# Exploring a minibinder for a Paenibacillus DUF1854 domain-containing protein

The target, a DUF1854 domain-containing protein from Paenibacillus: MPNPYESGGFPEGGDPFDILLLEADKCRFQRTEGGLLLLSCDGRDHEEVLVFRTFPFSEPDRYISIRTKEGEEIGIIADLRQLDDASRQELEKELHLRYLLPRVEAIRSIRQKTSGWQWDIVTQFGPERLQLPNLHEHVFRQGEDRLLLVDTGERRLEVASIRKLDPASFKQLRKIF

The starting minibinder: MEEELIRELRMSLIDRKIYIKMVHEFIKKYEEGSVSKEYFIRLMEEIGEQMKYNNIEIAELISELIEEIER

Predicted complex (target, then binder):
């Protein structure tokens, strides 16, 4: 009789802490005309997937987490270079958009401190605290409805639409405009 | 809104699960000798920082959800 525990990575009976590696050569990433990222992997189709770097600084191109639009785990791509060129290019494009210019989704507080301004914000990558020495060199209005934030490390963050911010976030911005 | 806070909390819990799995994987690789000491340290330092932010986010979302329910 075959022993299911010897096959390793047994999904239903395996170690719940094991990572779920996808076979990159069986995965195809494509983009719809509407800009959604599709995945076909080993006979399974996903109409929209989200992609995340597990090590955005140390290994930006390895151990890429692939999830459903609801956020549930599909699996891990161990290395982007194992994908076919078309799939890799689409995945790299999506990761580039996600990580190059973090979007501010909420502003929890803006407080003046003795050493400058403290901003507690939520980006698409989670909550962050920014320390900005002054506003005139670190907060830039871009047209009527966008802000660009530049921290002391020259990292750039974007409020993509002031008008679309929740009322509490907008109230915080009124403190400085 | 309550539904959005629940969705955000679920997303943060999935992040936590991925971080735990990755720590587990690299402990195994380190014990097997499959990765260098320096590589292991570099990755563990980064994921430790990610987990610190993840913990704070989960706690804040739980608090916000409770406030929204009690409103």
């Amino acid at each position: 009789m075959p022993n299911p525990y010897e096959s390793g990575g047994f999904p239903e009976g395996g170690d719940p802490f094991d990572i779920l590696l996808l076979e990159a050569d069986k995965c195809r990433f494509q983009r719809t005309e509407g800009g959604l990222l599709l995945l076909s992997c080993d006979g399974r189709d996903h109409e929209e997937v989200l992609v995340f770097r597990t090590f955005p600084f140390s290994e930006p191109d390895r151990y890429i987490s692939i999830r459903t639009k609801e956020g549930e785990e599909i699996g891990i791509i161990a290395d982007l270079r194992q994908l076919d060129d078309a799939s890799r290019q689409e995945l790299e494009k999506e990761l580039h958009l996600r990580y190059l210019l973090p979007r501010v989704e909420a502003i929890r507080s803006i407080r003046q401190k003795t050493s400058g301004w403290q901003w507690d914000i939520v980006t698409q990558f989670g909550p962050e605290r920014l320390q900005l020495p002054n506003l005139h060199e670190h907060v830039f209005r871009q047209g009527e409805d966008r802000l660009l934030l530049v921290d002391t490390g020259e990292r750039r963050l974007e409020v993509a639409s002031i008008r679309k911010l929740d009322p509490a976030s907008f109230k915080q911005l009124r403190k400085i405009f | 809104m309550e539904e959005e806070l629940i969705r955000e909390l679920r997303m943060s819990l999935i992040d936590r699960k991925i971080y735990i799995k990755m720590v587990h994987e690299f402990i195994k690789k380190y014990e097997e000798g499959s990765v260098s000491k320096e590589y292991f340290i570099r990755l563990m330092e980064e994921i430790g920082e990610q987990m610190k932010y993840n913990n704070i986010e989960i706690a804040e979302l739980i608090s916000e959800l409770i406030e929204e329910i009690e409103r």

All structures and outcomes here are predictions, with no experiment behind them.

## 1. F26→L

In binder helix 1, F26 rests against target F55 and Y63. Can leucine do the same job?

The replacement is predicted to be deleterious, so the starting sequence remains the working design. The binder shifts, and L26 meets target F17 instead. The aromatic pair probably suits a ring better than a shorter aliphatic chain.

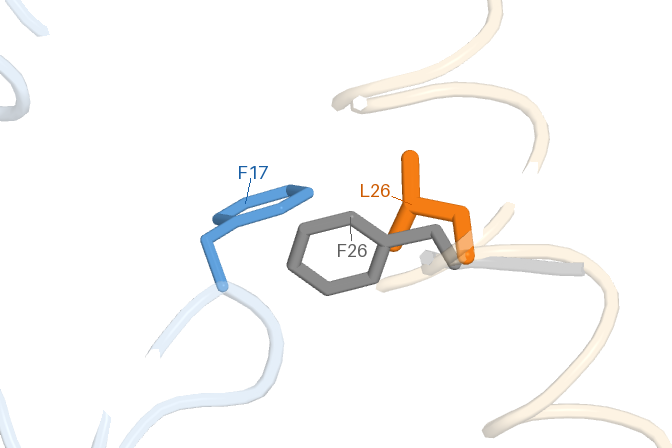
F26→L near target F17, with the old side chain gray, the new one orange and target residues blue. These views use one predicted model apiece and draw its polar contacts as dashes; a bond that most other predictions lack is treated as absent in the text.

## 2. E64→L

E64, in helix 2, has no lasting contact with the target. What happens if it becomes hydrophobic?

The predicted effect is neutral, and E64 stays. Leucine only grazes target K164, apparently too peripheral to bury much surface.

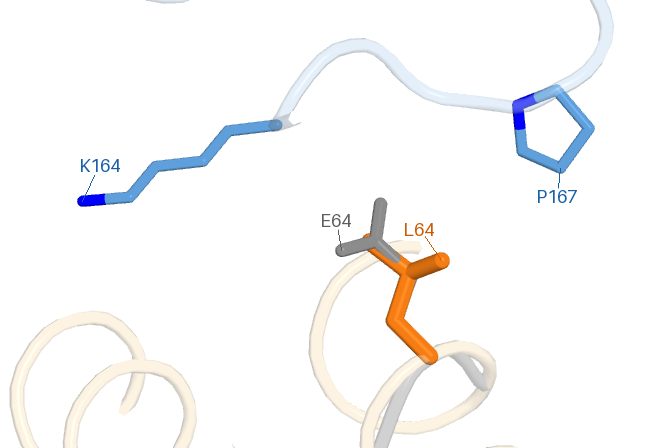
E64→L near target K164 and P167.

## 3. E46→R

In helix 2, E46 lies against target F55 and F57, hydrogen-bonding to S58 and the backbone of F57 and S58. What does reversing its charge do?

It is predicted to destabilize the complex greatly and is discarded. No reliable binding arrangement emerges. A carboxylate can accept hydrogen bonds from backbone amides, a role arginine presumably cannot fill.

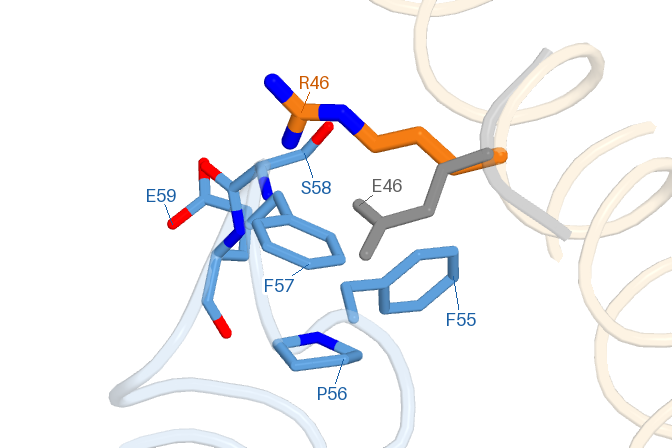
E46→R overlaid on the earlier pose, beside target F55 through E59.

## 4. I20→A + K21→M + E46→A

In helix 1, I20 and K21 touch target F17, and K21 also contacts target I19 and pairs with E73. Binder E46 holds the target's F55–S58 loop. How does replacing all three play out?

This variant is predicted to be strongly deleterious and is dropped. The binder cannot be placed with confidence. Losing the E46 carboxylate is again a plausible cause, though the other replacements may contribute.

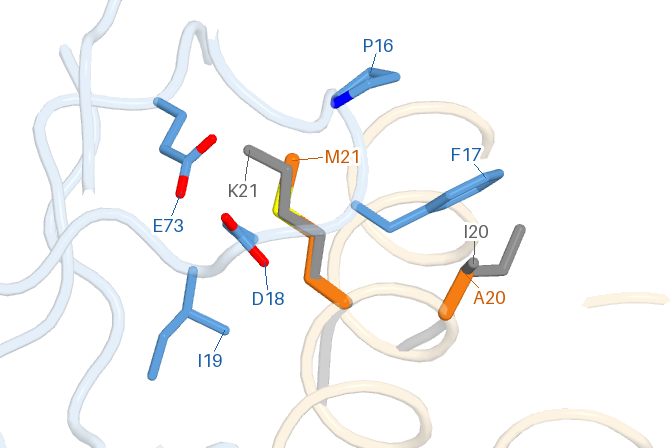
K21→M and I20→A overlaid on the earlier pose, near target F17, I19 and E73.

## 5. L43→I

L43, in helix 2, leans on target F55. Does moving its branch point matter?

The replacement is predicted to be beneficial and enters the working design. I43 still touches F55, while binder K17 gains a salt bridge to target E73, and binder Y19 contacts target T54 and hydrogen-bonds to its backbone. The altered shape may help seat helix 1.

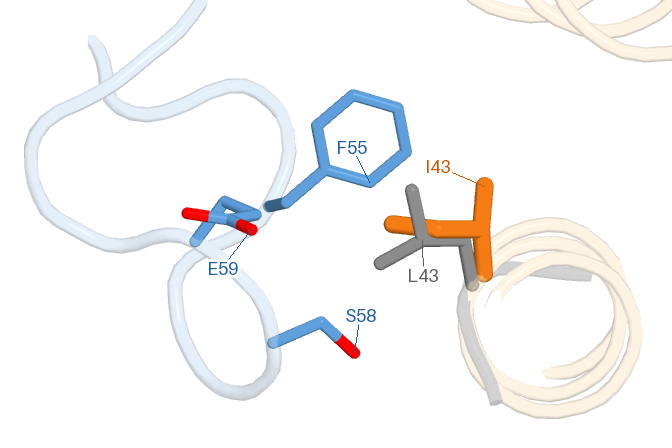
L43→I beside target F55, S58 and E59.

## 6. Y39→S

Y39, in helix 2, lies against target E59 and hydrogen-bonds to it. Will serine's hydroxyl serve?

Serine is predicted to destabilize the complex, so Y39 stays. S39 makes no persistent contact, and the binder shifts, separating its Y53 and I56 from their target partners. Tyrosine's reach and ring probably both help.

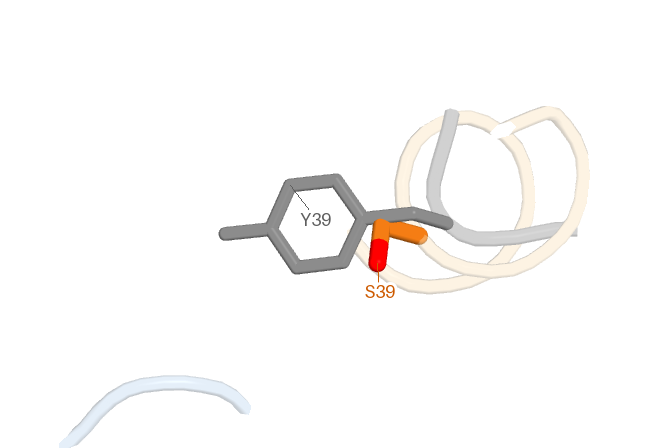
Y39→S, with no target residue close enough to show.

## 7. K17→Q

K17, in helix 1, now forms a salt bridge with target E73. What if it loses its charge?

The change is predicted to be neutral and is not adopted. Glutamine makes no steady contact, suggesting that this bridge contributes little, as is common for surface ion pairs.

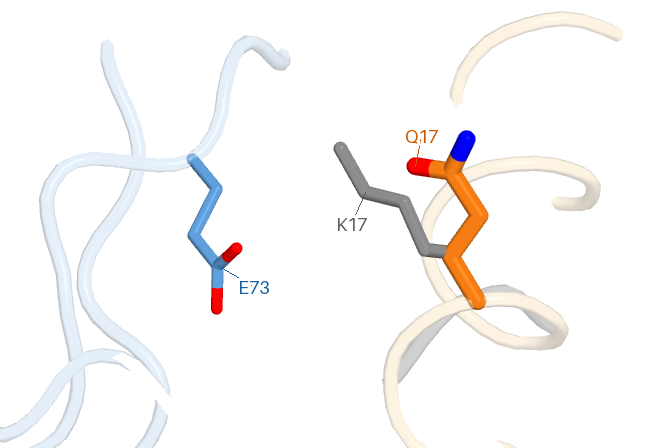
K17→Q near target E73.

## 8. Q50→G

Q50, in helix 2, brushes target P56, F57 and R156. What follows from removing its side chain?

Glycine is predicted to stabilize the complex and is carried forward. It has no lasting target contact, but binder I14 gains packing against target G71, E72 and E73, while binder Y19 leaves target T54. Although glycine usually weakens helices, the freed space may let this binder settle more favorably.

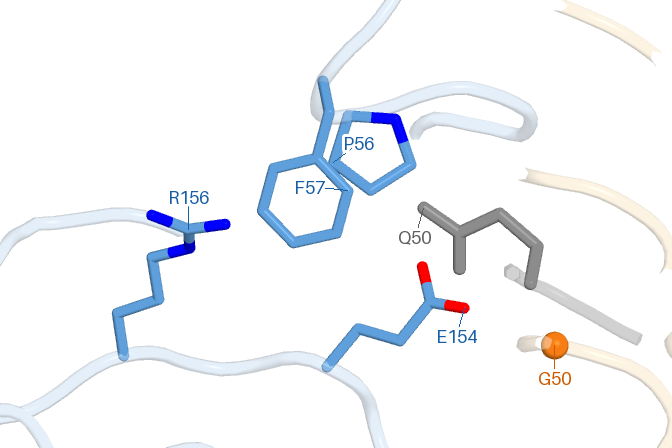
Q50→G near target P56, F57, E154 and R156.

## 9. R7→Q + M22→L + I43→L

In helix 1, R7 skims target K69 and E70, and M22 sits among target I19, T54, F55 and Y63. Binder I43 also touches F55. How do these replacements fare together?

They are predicted to be deleterious, and none is kept. Q7 hydrogen-bonds to the target's E70 backbone and L43 retains F55, but L22 misses I19 and Y63. Poorer filling of that patch, undoing the earlier gain at binder position 43, or both could be responsible.

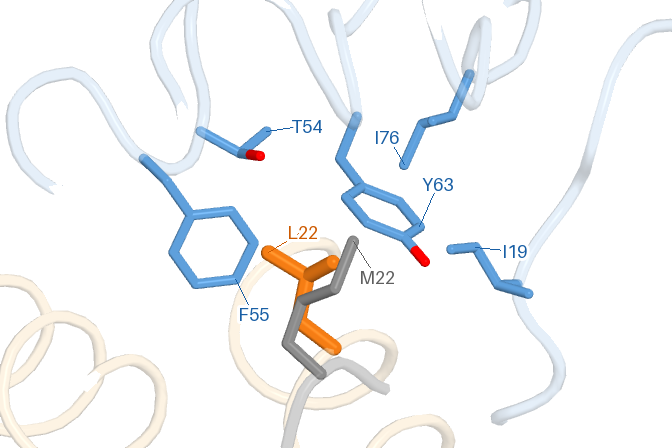
M22→L among target I19, T54, F55, Y63 and I76.

## 10. M11→L

M11, in helix 1, contacts target F52, R67 and G71, and its backbone hydrogen-bonds to R67. Is leucine interchangeable with it?

A large destabilization is predicted, so M11 remains. L11 keeps only G71, and binder I14 loses target G71 through E73. Methionine's longer, unbranched chain probably reaches where leucine cannot.

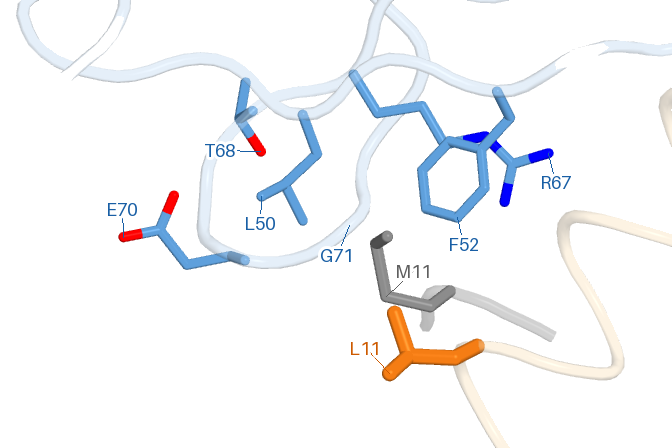
M11→L near target F52, R67 and G71.

## 11. R10→Y + I14→Q + Y19→R

Along helix 1, R10 touches target G71, I14 covers target R67 and G71 through E73, and Y19 has no steady partner. What comes of changing all three?

The combination is predicted to be severely deleterious and is set aside. With no dependable model of the complex, the cause is uncertain, though losing hydrophobic packing at binder position 14 is a candidate.

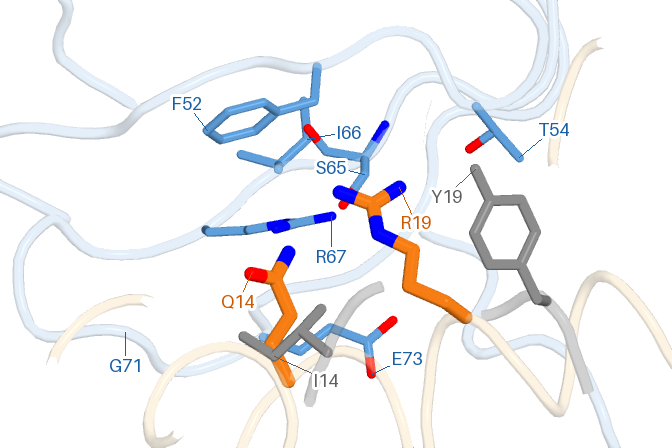
I14→Q and Y19→R overlaid on the earlier pose, near target T54, R67, G71 and E73.

## 12. M22→F + E57→R + E60→S

Binder M22 contacts target I19, T54, F55 and Y63, whereas E57 and E60 in helix 2 lack lasting partners. What do an added ring and fewer acids bring?

This variant is predicted to be beneficial and becomes the working design. F22 keeps methionine's partners and adds target I76, R57 forms a salt bridge with target E154, and S60 stays unengaged. Fuller packing and better charge matching may both help, but their shares cannot be separated.

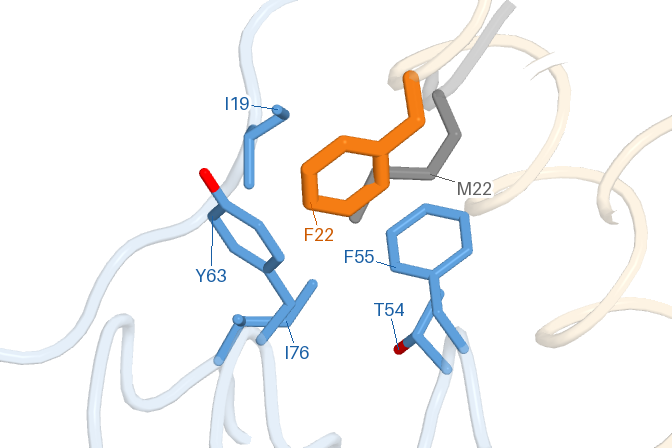
M22→F among target I19, T54, F55, Y63 and I76.

## 13. R10→Y

Binder R10 now only grazes target E70 and G71. How does tyrosine fare here on its own?

It is predicted to destabilize the complex, and R10 is retained. Y10 settles against target G71 and E72, while binder I14 loses both, along with E73. The ring seems to compete with I14 for this loop.

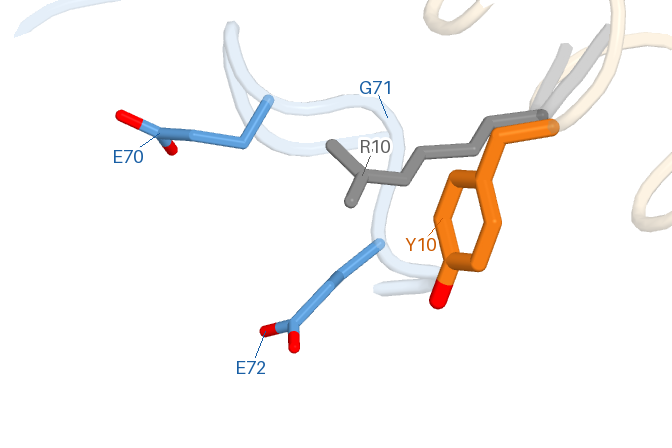
R10→Y beside target E70, G71 and E72.

## 14. R10→Y + I14→D + Y53→M

Binder R10 borders the target's G71 loop, I14 rests on it and on R67, and Y53 in helix 2 has no steady contact. Does tyrosine at position 10 fare differently in this company?

The variant is predicted to be strongly deleterious and is dropped. M53 reaches target F140 and V150, but Y10 has no lasting partner and D14 makes only glancing contacts. Aspartate near target E72 and E73 plausibly adds repulsion to lost packing, although its effect is not isolated.

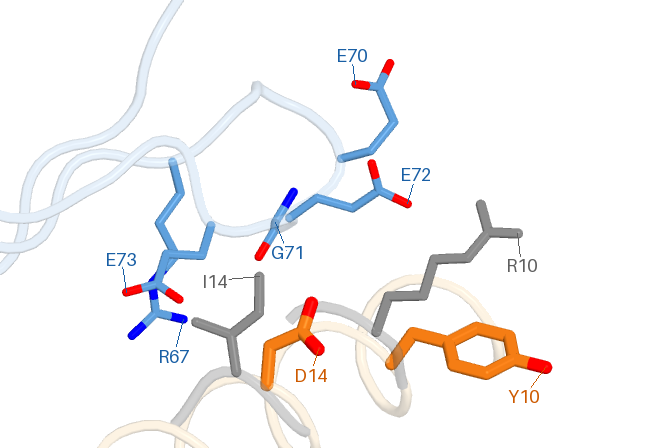
I14→D and R10→Y near target R67 and E70 through E73.

## 15. M11→Y

Binder M11 still lies against target F52, R67 and G71. Would an aromatic side chain suit this site?

The predicted effect is deleterious, leaving methionine in place. Y11 preserves those contacts, adds target L50 and hydrogen-bonds to the backbone of target T68 and K69. The contacts alone do not explain this result.

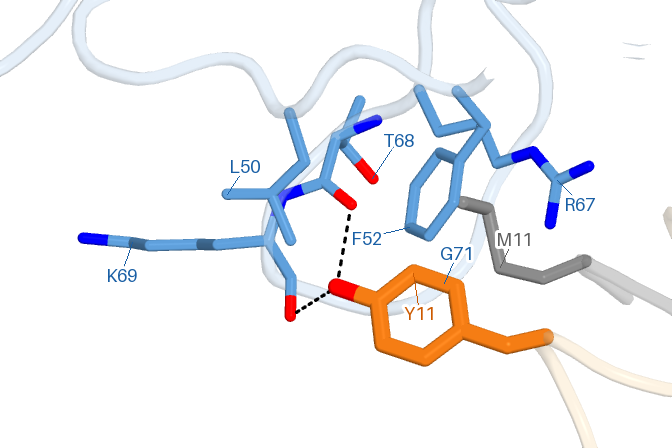
M11→Y among target L50, F52, R67, T68, K69 and G71.

## 16. R7→K

R7, early in helix 1, lightly touches target K69 and E70. Does the kind of positive side chain matter?

The replacement is predicted to be neutral, and R7 stays. Lysine merely brushes K69, consistent with a position at the interface's edge.

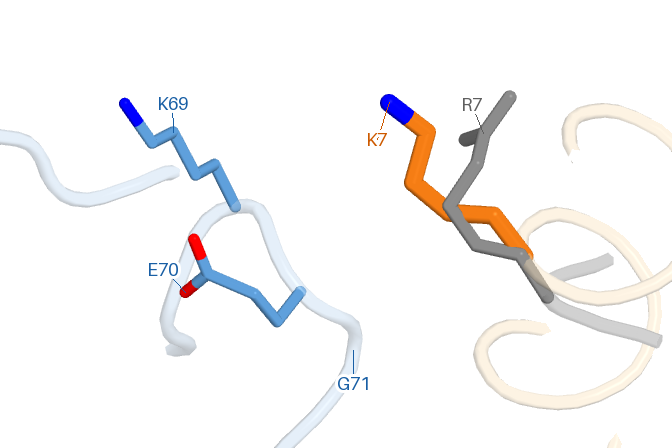
R7→K near target K69, E70 and G71.

## What the predictions favor

The best design is variant 12, which carries L43→I + Q50→G + M22→F + E57→R + E60→S and is predicted to form a far better interface than the starting binder.

Its sequence: MEEELIRELRMSLIDRKIYIKFVHEFIKKYEEGSVSKEYFIRIMEEIGEGMKYNNIRIASLISELIEEIER

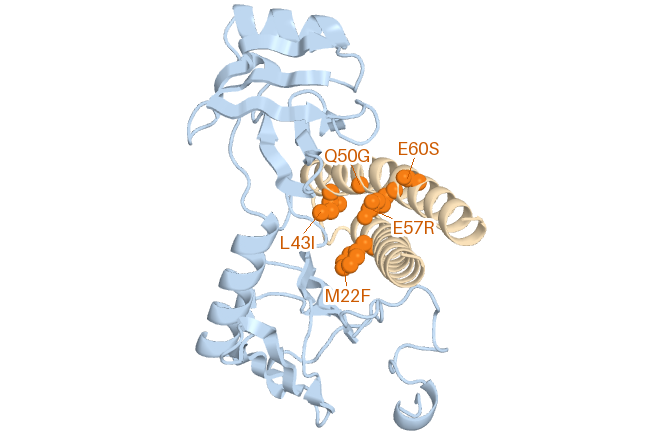
The final complex, with the target pale blue, the binder pale orange and side chains that differ from the start as orange spheres.

Around target F55 and Y63, the predictions favor a hydrophobic binder cluster: phenylalanine at 26, isoleucine at 43 alongside I47, and a large nonpolar residue at 22, where phenylalanine appears in the best combination. The adjoining target F57–E59 loop suits a carboxylate at binder position 46 and tyrosine's long reach at 39. Glycine is preferred to glutamine at 50, and arginine at 57 may help by pairing with target E154.

Around target F52, R67 and G71–E73, they favor flexible methionine at binder position 11 and hydrophobic isoleucine at 14, with binder D15 pairing with R67.

The predictions argue against losing binder E46, shrinking F26 or Y39, and placing leucine or tyrosine at 11 or tyrosine at 10. Polar residues at 14 also look unfavorable, though they appear only in combinations. Positions 7, 17 and 64 tolerate the replacements tried.